Q: The target is a DUF86 domain-containing protein from Bacillaceae.

Target sequence: MLYPLDEKKVEEVLQFIEGHVPTLLQMAEAGAAPMEQDVVHRLAVERLIQLLTEAMTDVCALIIDGLMLRDPGSYQDLVEIVTQEGAFPAEYGERLKELVAFRTRLMREYLSVTVPELSDTLRLAGELLPSFTGYVRKFLADELFKENF

Starting binder: RRLSPEERARVLRRLKTTLEKMRDYRAAGLRDDSPEMRPAFLFLYLYLIALGGDPAAAAAAFDEDEADFLYELVDTPEYAYYRDYVDERLRR

A model of the two together, with the target as the first chain:
């Protein structure tokens, strides 16, 4: 369902993501050593990844609901549905699903999460999330209902 | 604007999904004027126009009650964005 509030909510979440991209990139550039040496920093990295993947999938859920698309069967399916609708290039969507899968690991397998994994995930997120908001804004601007067919 | 083959496939997929949801809502006992069903009529109308390009033919697929629901929907702030499309292309 497309509501004026849904578009405002989507933009609010996109701005949240954009506001944290500089911090994400700084953490990715700093690498593994700060996470090994400072548990507060490591927890901050984990929390940022969790927040940004949650925000990303919230955007996908808002799009799915607003366009009455098929029901998602999983967290990763949120990304797949939106990718199939043309919001993201296929290869980009596959990488986003990789990032989303790590959220499950943080939430359910936290005892076994390693610093190398966190570092790799930070790098992946830093490669993907700067482009995410632009893809979504372009998709919504180009959506079939914005212009007379 | 003419739809690309990929865009047309998306519209057909969305149309099928919308029709399936409307059928499921009716089977669950939801009335045509329910909050769940009303936006489905709007999207159905828009998809039919996108595929056929003839607003009069698309409007003919709707009975009088369905058209009334659509007009009521586009008078709400949430759906006012679509009002010009509906006013110009649906007849009562």
């Amino acid at each position: 369902m497309l509501y004026p509030l849904d578009e405002k909510k989507v933009e609010e979440v996109l701005q949240f993501i954009e506001g944290h991209v500089p911090t994400l990139l700084q953490m990715a550039e700093a690498g593994a050593a700060p996470m090994e040496q400072d548990v507060v920093h490591r927890l901050a990295v984990e929390r940022l990844i969790q927040l940004l993947t949650e925000a990303m999938t919230d955007v996908c859920a808002l799009i799915i609901d607003g366009l009455m698309l098929r029901d998602p069967g999983s967290y990763q399916d949120l990304v797949e549905i939106v990718t199939q609708e043309g919001a993201f290039p296929a290869e980009y969507g596959e990488r986003l699903k990789e990032l989303v899968a790590f959220r499950t690991r943080l939430m359910r397998e936290y005892l076994s999460v390693t610093v190398p994994e966190l570092s790799d995930t930070l790098r992946l997120a830093g490669e993907l999330l700067p482009s995410f908001t632009g893809y979504v804004r372009k998709f919504l601007a180009d959506e079939l209902f914005k212009e007379n067919f | 604007r003419r739809l690309s083959p990929e865009e047309r496939a998306r519209v057909l997929r969305r149309l099928k999904t919308t029709l399936e949801k409307m059928r499921d809502y009716r089977a669950a006992g939801l009335r045509d004027d329910s909050p769940e069903m009303r936006p489905a009529f709007l999207f159905l109308y828009l998809y039919l126009i996108a595929l056929g390009g003839d607003p009069a033919a698309a409007a003919a697929a709707f009975d009088e009650d369905e058209a009334d629901f659509l007009y009521e929907l586009v008078d709400t702030p949430e759906y006012a964005y679509y009002r010009d499309y509906v006013d110009e292309r649906l007849r009562r």

A: Every structure and outcome here comes from a computational prediction, not from an experiment.

Q: The first round pairs Y82->E with Y85->Q in the binder's fifth helix. What happens?

A: Predicted binding is about the same, so the starting design remains the reference. Y82 only grazes target F145, and E82 has no steady partner. Q85 rests against target L2, which Y85 does not, and binder L42 also reaches L2, but these contacts bring no clear benefit.

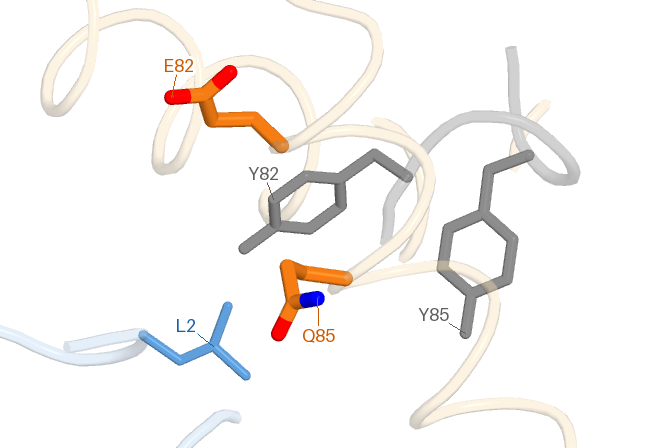
Y82->E and Y85->Q near target L2, with the old binder laid onto the new pose; old side chains are gray, new ones orange and target residues blue. Dashes in these pictures mark polar contacts in a single prediction; the text counts only contacts that most of the models share.

Q: What about R13->E in the binder's first helix?

A: It is predicted to destabilize the complex greatly and is dropped. R13 forms a salt bridge with target E85 and a hydrogen bond to the backbone of target Q84. The variant has no reliable placement, so its contacts are unknown, but glutamate would probably repel E85 and cannot donate that hydrogen bond.

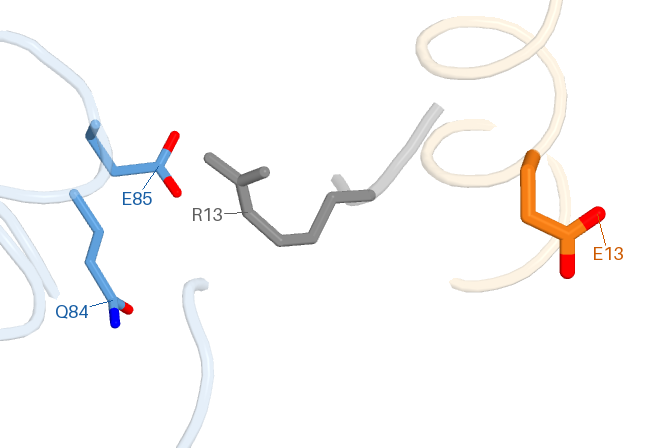
R13->E beside target Q84 and E85, with the variant laid onto the earlier design's pose.

Q: And T18->V, in the same helix?

A: Predicted binding is much stronger, and this becomes the reference. T18 has no steady target contact, while V18 brushes target M68. In the fifth helix, binder R89 now meets target L2, and L90 meets target F149. Swapping a hydroxyl for a methyl group plausibly suits the nonpolar methionine, though so light a touch hardly explains the size of the gain.

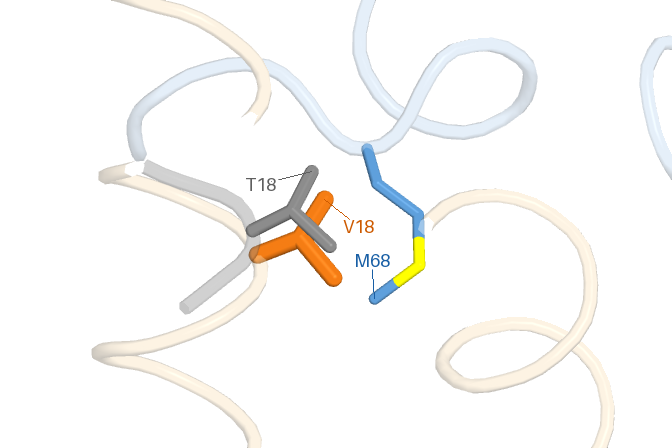
T18->V beside target M68.

Q: What does D24->A do, farther along that helix?

A: It makes no appreciable difference to predicted binding and is not kept. Neither aspartate nor alanine holds a contact with the target here.

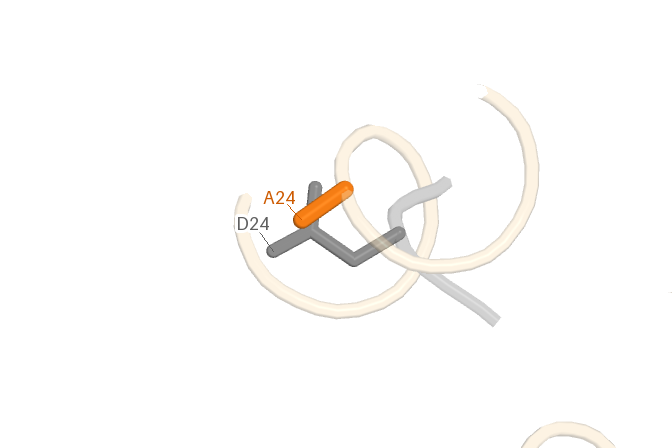
D24->A, with no target residue close enough to be drawn.

Q: Next come L3->M, in the binder's opening loop, and L42->A, in its second helix.

A: The pair is predicted to destabilize the complex, so the reference stays. M3 lies against target L144 just as L3 does. L42 skims target L2 and P4, whereas A42 sits on L2 alone. Binder A50 gains target F145, but F43 loses target G66 and F145, and R1 loses its salt bridge to target E147. Those losses may matter, though neither mutation can be singled out.

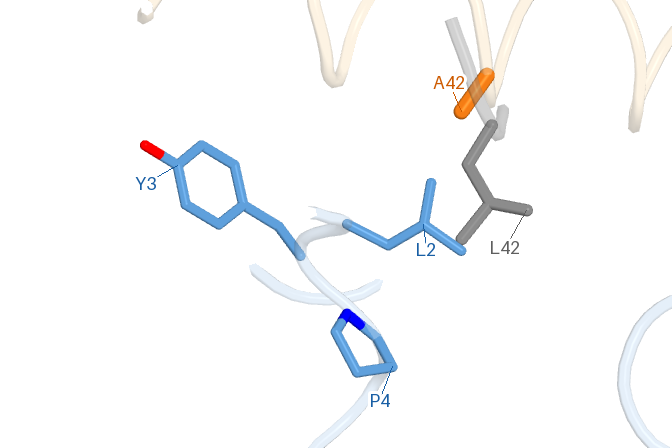
L42->A near target L2, Y3 and P4.

Q: How do R13->Y and V18->I fare together?

A: Predicted binding is weaker, and both are discarded. I18 sits more fully against target M68 than V18 does. Y13, however, only grazes target R70 and E85, where R13 makes a salt bridge to E85. Losing the positive charge is a plausible cause, consistent with R13->E, but isoleucine's own effect is unknown.

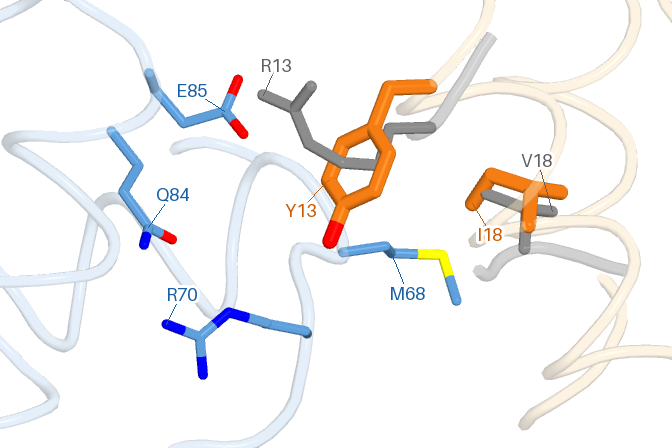
R13->Y and V18->I with target M68, R70, Q84 and E85.

Q: What follows from Y47->N in the second helix?

A: The complex is predicted to be less stable, so tyrosine stays. Y47 lies against target F145 and hydrogen-bonds to the backbone of target L67. N47 keeps the F145 contact but loses the bond, probably because it is too short. Binder R89 and L90 also let go of target L2 and F149.

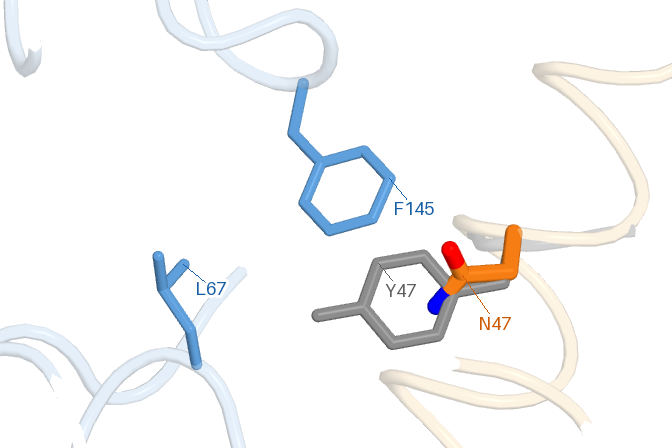
Y47->N near target L67 and F145.

Q: And V86->L in the fifth helix?

A: This is predicted to destabilize the complex and is set aside. V86 lightly touches target L2 and F149, while L86 settles against L2. Binder A50 gains target F145, but F43 loses it, and the salt bridge from binder R1 to target E147 disappears. The larger side chain may gain local packing at the cost of the fit elsewhere.

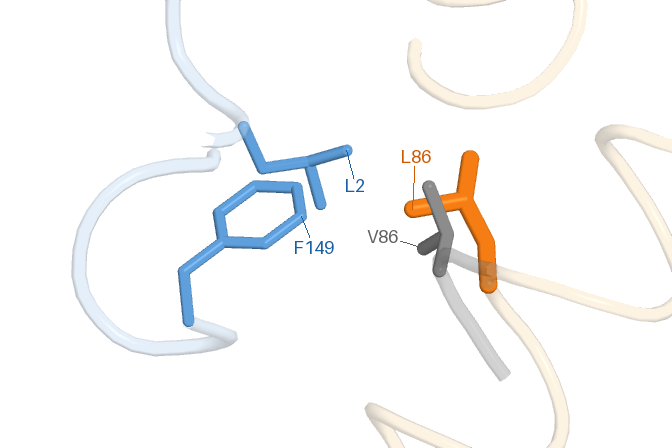
V86->L near target L2 and F149.

Q: Now F43->N and I49->R, both in the second helix?

A: Together they are predicted to stabilize the complex, and both enter the reference. F43 lies against target P4, G66, L67, M68 and F145. N43 gives up F145 but stays on P4, L67 and M68, and hydrogen-bonds to the backbone of G66. I49 has no steady partner, whereas R49 bonds to the backbone of target N148. Binder R10 also gains a bond to the backbone of target Q84, while L3 leaves target L144. Pairing exposed backbone with polar side chains may be what helps, but the credit cannot be divided.

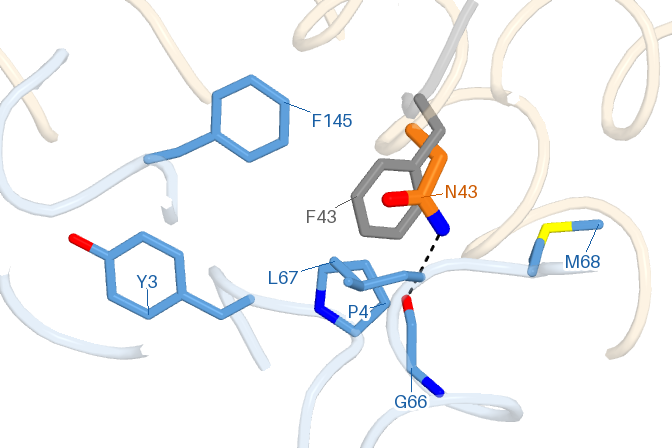
F43->N with target Y3, P4, G66, L67, M68 and F145.

Q: What does Y47->N do on this new reference?

A: This time predicted binding is essentially unchanged, and the mutation is not adopted. The bond to the backbone of target L67 is again lost, and N47 only brushes target Y3. New contacts may compensate: binder R1 with target F149, N43 with target Y3, and L46 with target L2. The value of Y47 seems to depend on its surroundings.

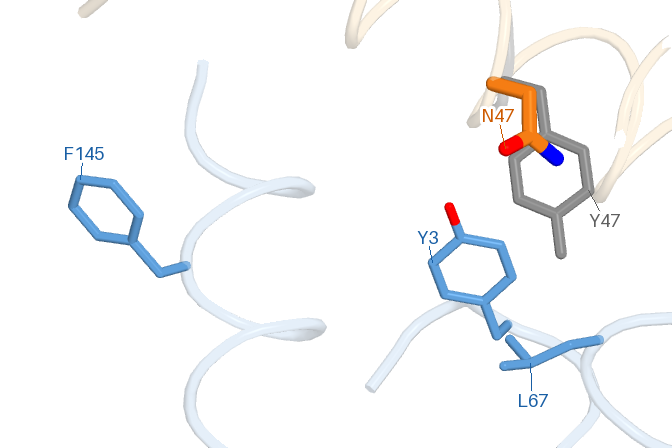
Y47->N near target Y3, L67 and F145.

Q: What about K21->Q in the first helix, with R49->S?

A: Predicted binding is far weaker, and the reference holds. K21 rests on target M68 and forms a salt bridge with target D71. Q21 stays on M68 and bonds to its backbone, but has no charge to offer D71. S49 loses the bond R49 makes to the backbone of target N148. Two long, positive side chains go at once, and either loss could be responsible.

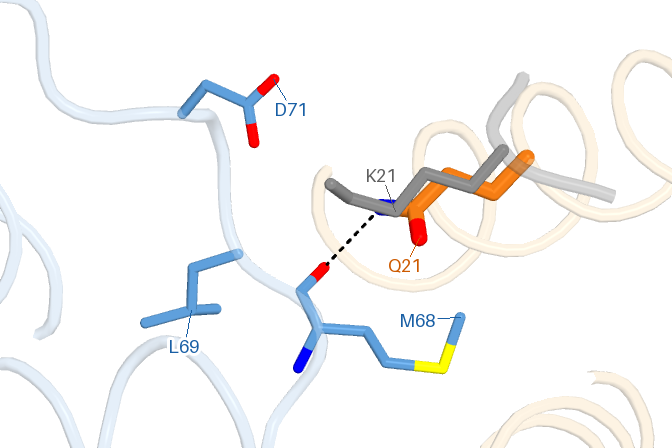
K21->Q beside target M68, L69 and D71.

Q: And R1->Q, at the start of the binder, with Y47->V?

A: They are predicted to destabilize the complex, so neither is kept. R1 skims target E147 and N148, while Q1 has no steady contact. V47 just touches target Y3 and cannot make tyrosine's bond to L67. The first helix changes partners too: R14 gains target Y3 and L67, but R13 and R14 both lose their salt bridges to target E85, and R10 loses its bond to target Q84. That disruption may explain the decline.

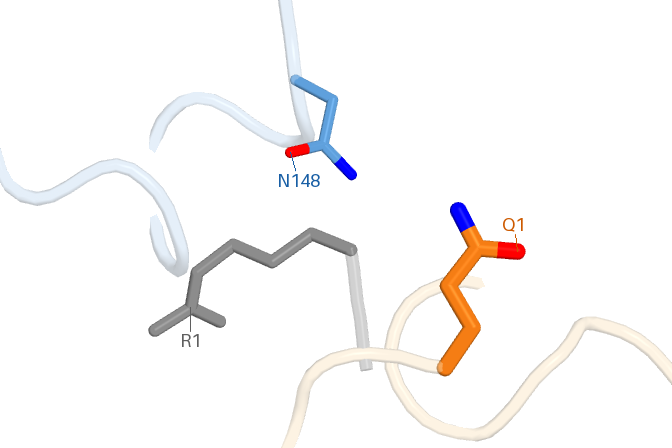
R1->Q near target N148, with the old binder laid onto the new pose.

Q: What happens with L90->A, near the binder's far end?

A: Predicted stability holds level, and the reference keeps leucine. L90 lies against target F149, whereas A90 only grazes F149 and L2. A large side chain appears dispensable here.

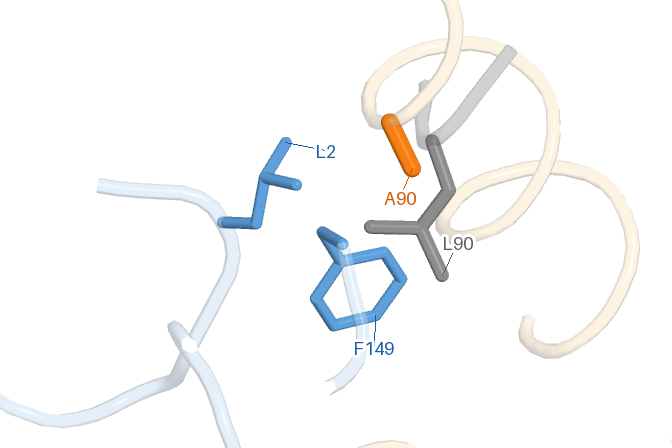
L90->A near target L2 and F149.

Q: Suppose D24->A returns, along with F62->L in a binder loop?

A: Predicted binding is stronger, and both are carried into the reference. Neither position holds a target contact before or after, so direct contacts do not explain the gain. In the second helix, L46 gains target L2 and Y47 gains target Y3, suggesting an indirect adjustment. D24->A alone was neutral on an earlier reference, but F62->L is not tested alone, so the credit stays with the pair.

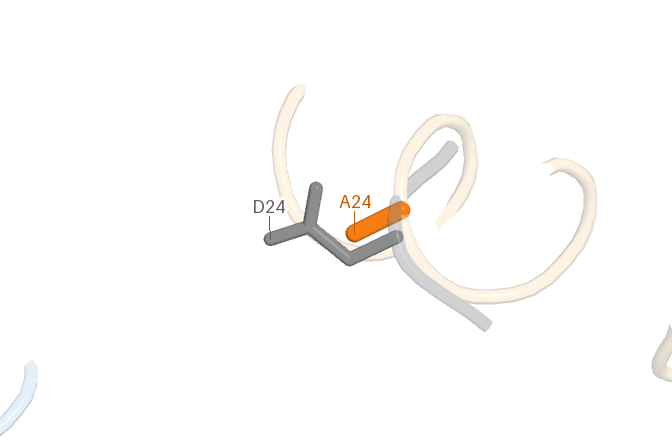
D24->A, with no target residue near enough to appear.

Q: How about R10->Q in the first helix, with V86->I?

A: A large destabilization is predicted, and both are rejected. In the reference, R10 lies along target E85 and bonds to the backbone of Q84, while V86 brushes target L2. The variant cannot be placed with confidence. Losing arginine beside an acidic residue is a plausible cause, but enlarging V86 was also unfavorable earlier.

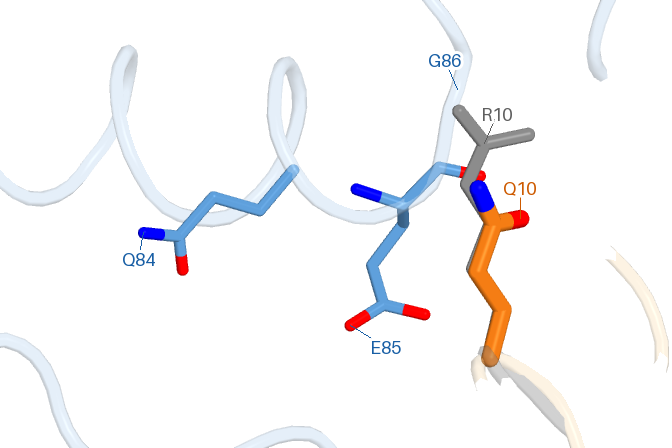
R10->Q near target Q84, E85 and G86, with the variant laid onto the earlier design's pose.

Q: And R1->Q paired with L46->N in the second helix?

A: There is no clear shift in predicted binding, so the reference stands. Q1 loses the contact R1 makes with target F149. L46 lies against target L2, Y3 and E147; N46 stays on Y3 and bonds to the backbone of L2. That bond may offset losses elsewhere: binder V18 leaves target M68, and R49 and L90 both leave target E147.

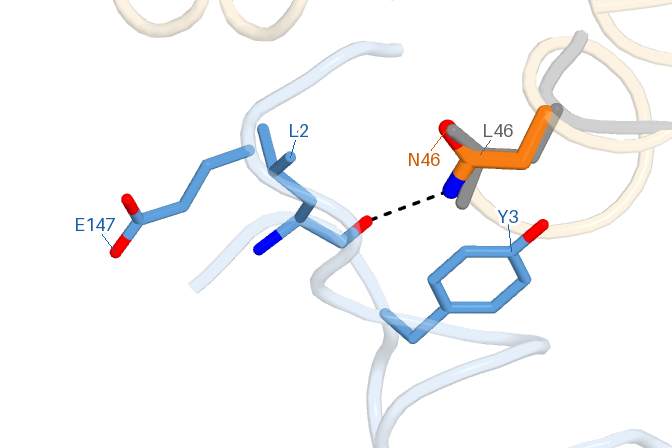
L46->N with target L2, Y3 and E147.

Q: What comes of R10->M with V18->A?

A: Predicted binding weakens, and neither is retained. M10 cannot make arginine's bond to the backbone of target Q84 and only skims E85. A18 still rests on target M68, as V18 does, while binder L90 loses target N148. The result fits a preference for arginine at position 10, although the smaller alanine could contribute.

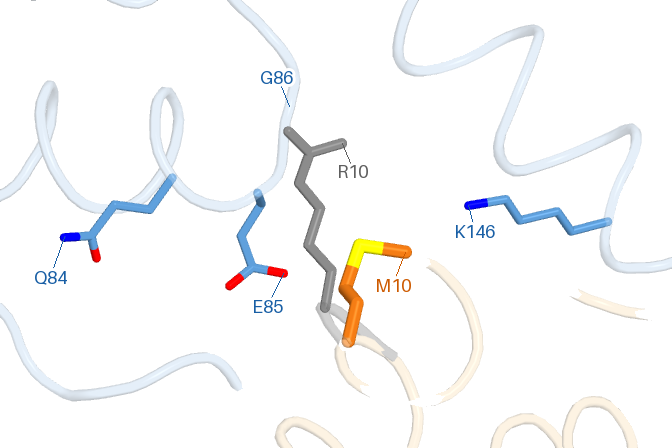
R10->M near target Q84, E85, G86 and K146.

Q: Which design comes out best overall?

A: The one carrying T18->V, D24->A, F43->N, I49->R and F62->L. Its predicted binding is much stronger than the starting design's, and its interface is modelled with confidence.

Final binder: RRLSPEERARVLRRLKTVLEKMRAYRAAGLRDDSPEMRPAFLNLYLYLRALGGDPAAAAAALDEDEADFLYELVDTPEYAYYRDYVDERLRR

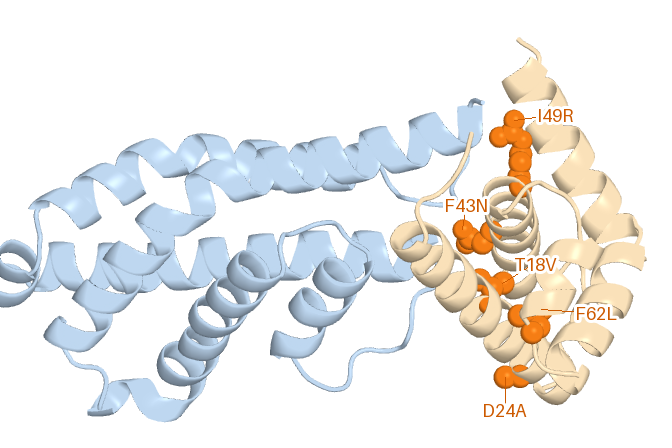
The whole final complex, with the target pale blue, the binder pale orange and side chains that differ from the start as orange spheres.

Q: What does this target want from a binder?

A: The predictions favor long, positive side chains along the first helix: R10 and R13 at target Q84 and E85, R14 at E85 and E143, and K21 at D71. Beside them, valine is favored over threonine at position 18, against target M68.

In the second helix, they favor side chains that hydrogen-bond to the target's backbone: N43 to G66, Y47 to L67, and R49 to E147 or N148. Binder L46 and L90 cover the area around target L2, though both tolerate substitution in the variants tried. Away from the interface, A24 and L62 are favored as a pair.

The clearest thing to avoid is a negative charge at binder position 13. Removing the positive charge at 10, 13, 21 or 49 also looks risky, though that evidence comes from paired mutations. Extra bulk at position 86 is disfavored, and closer packing at one spot does not by itself mean stronger predicted binding.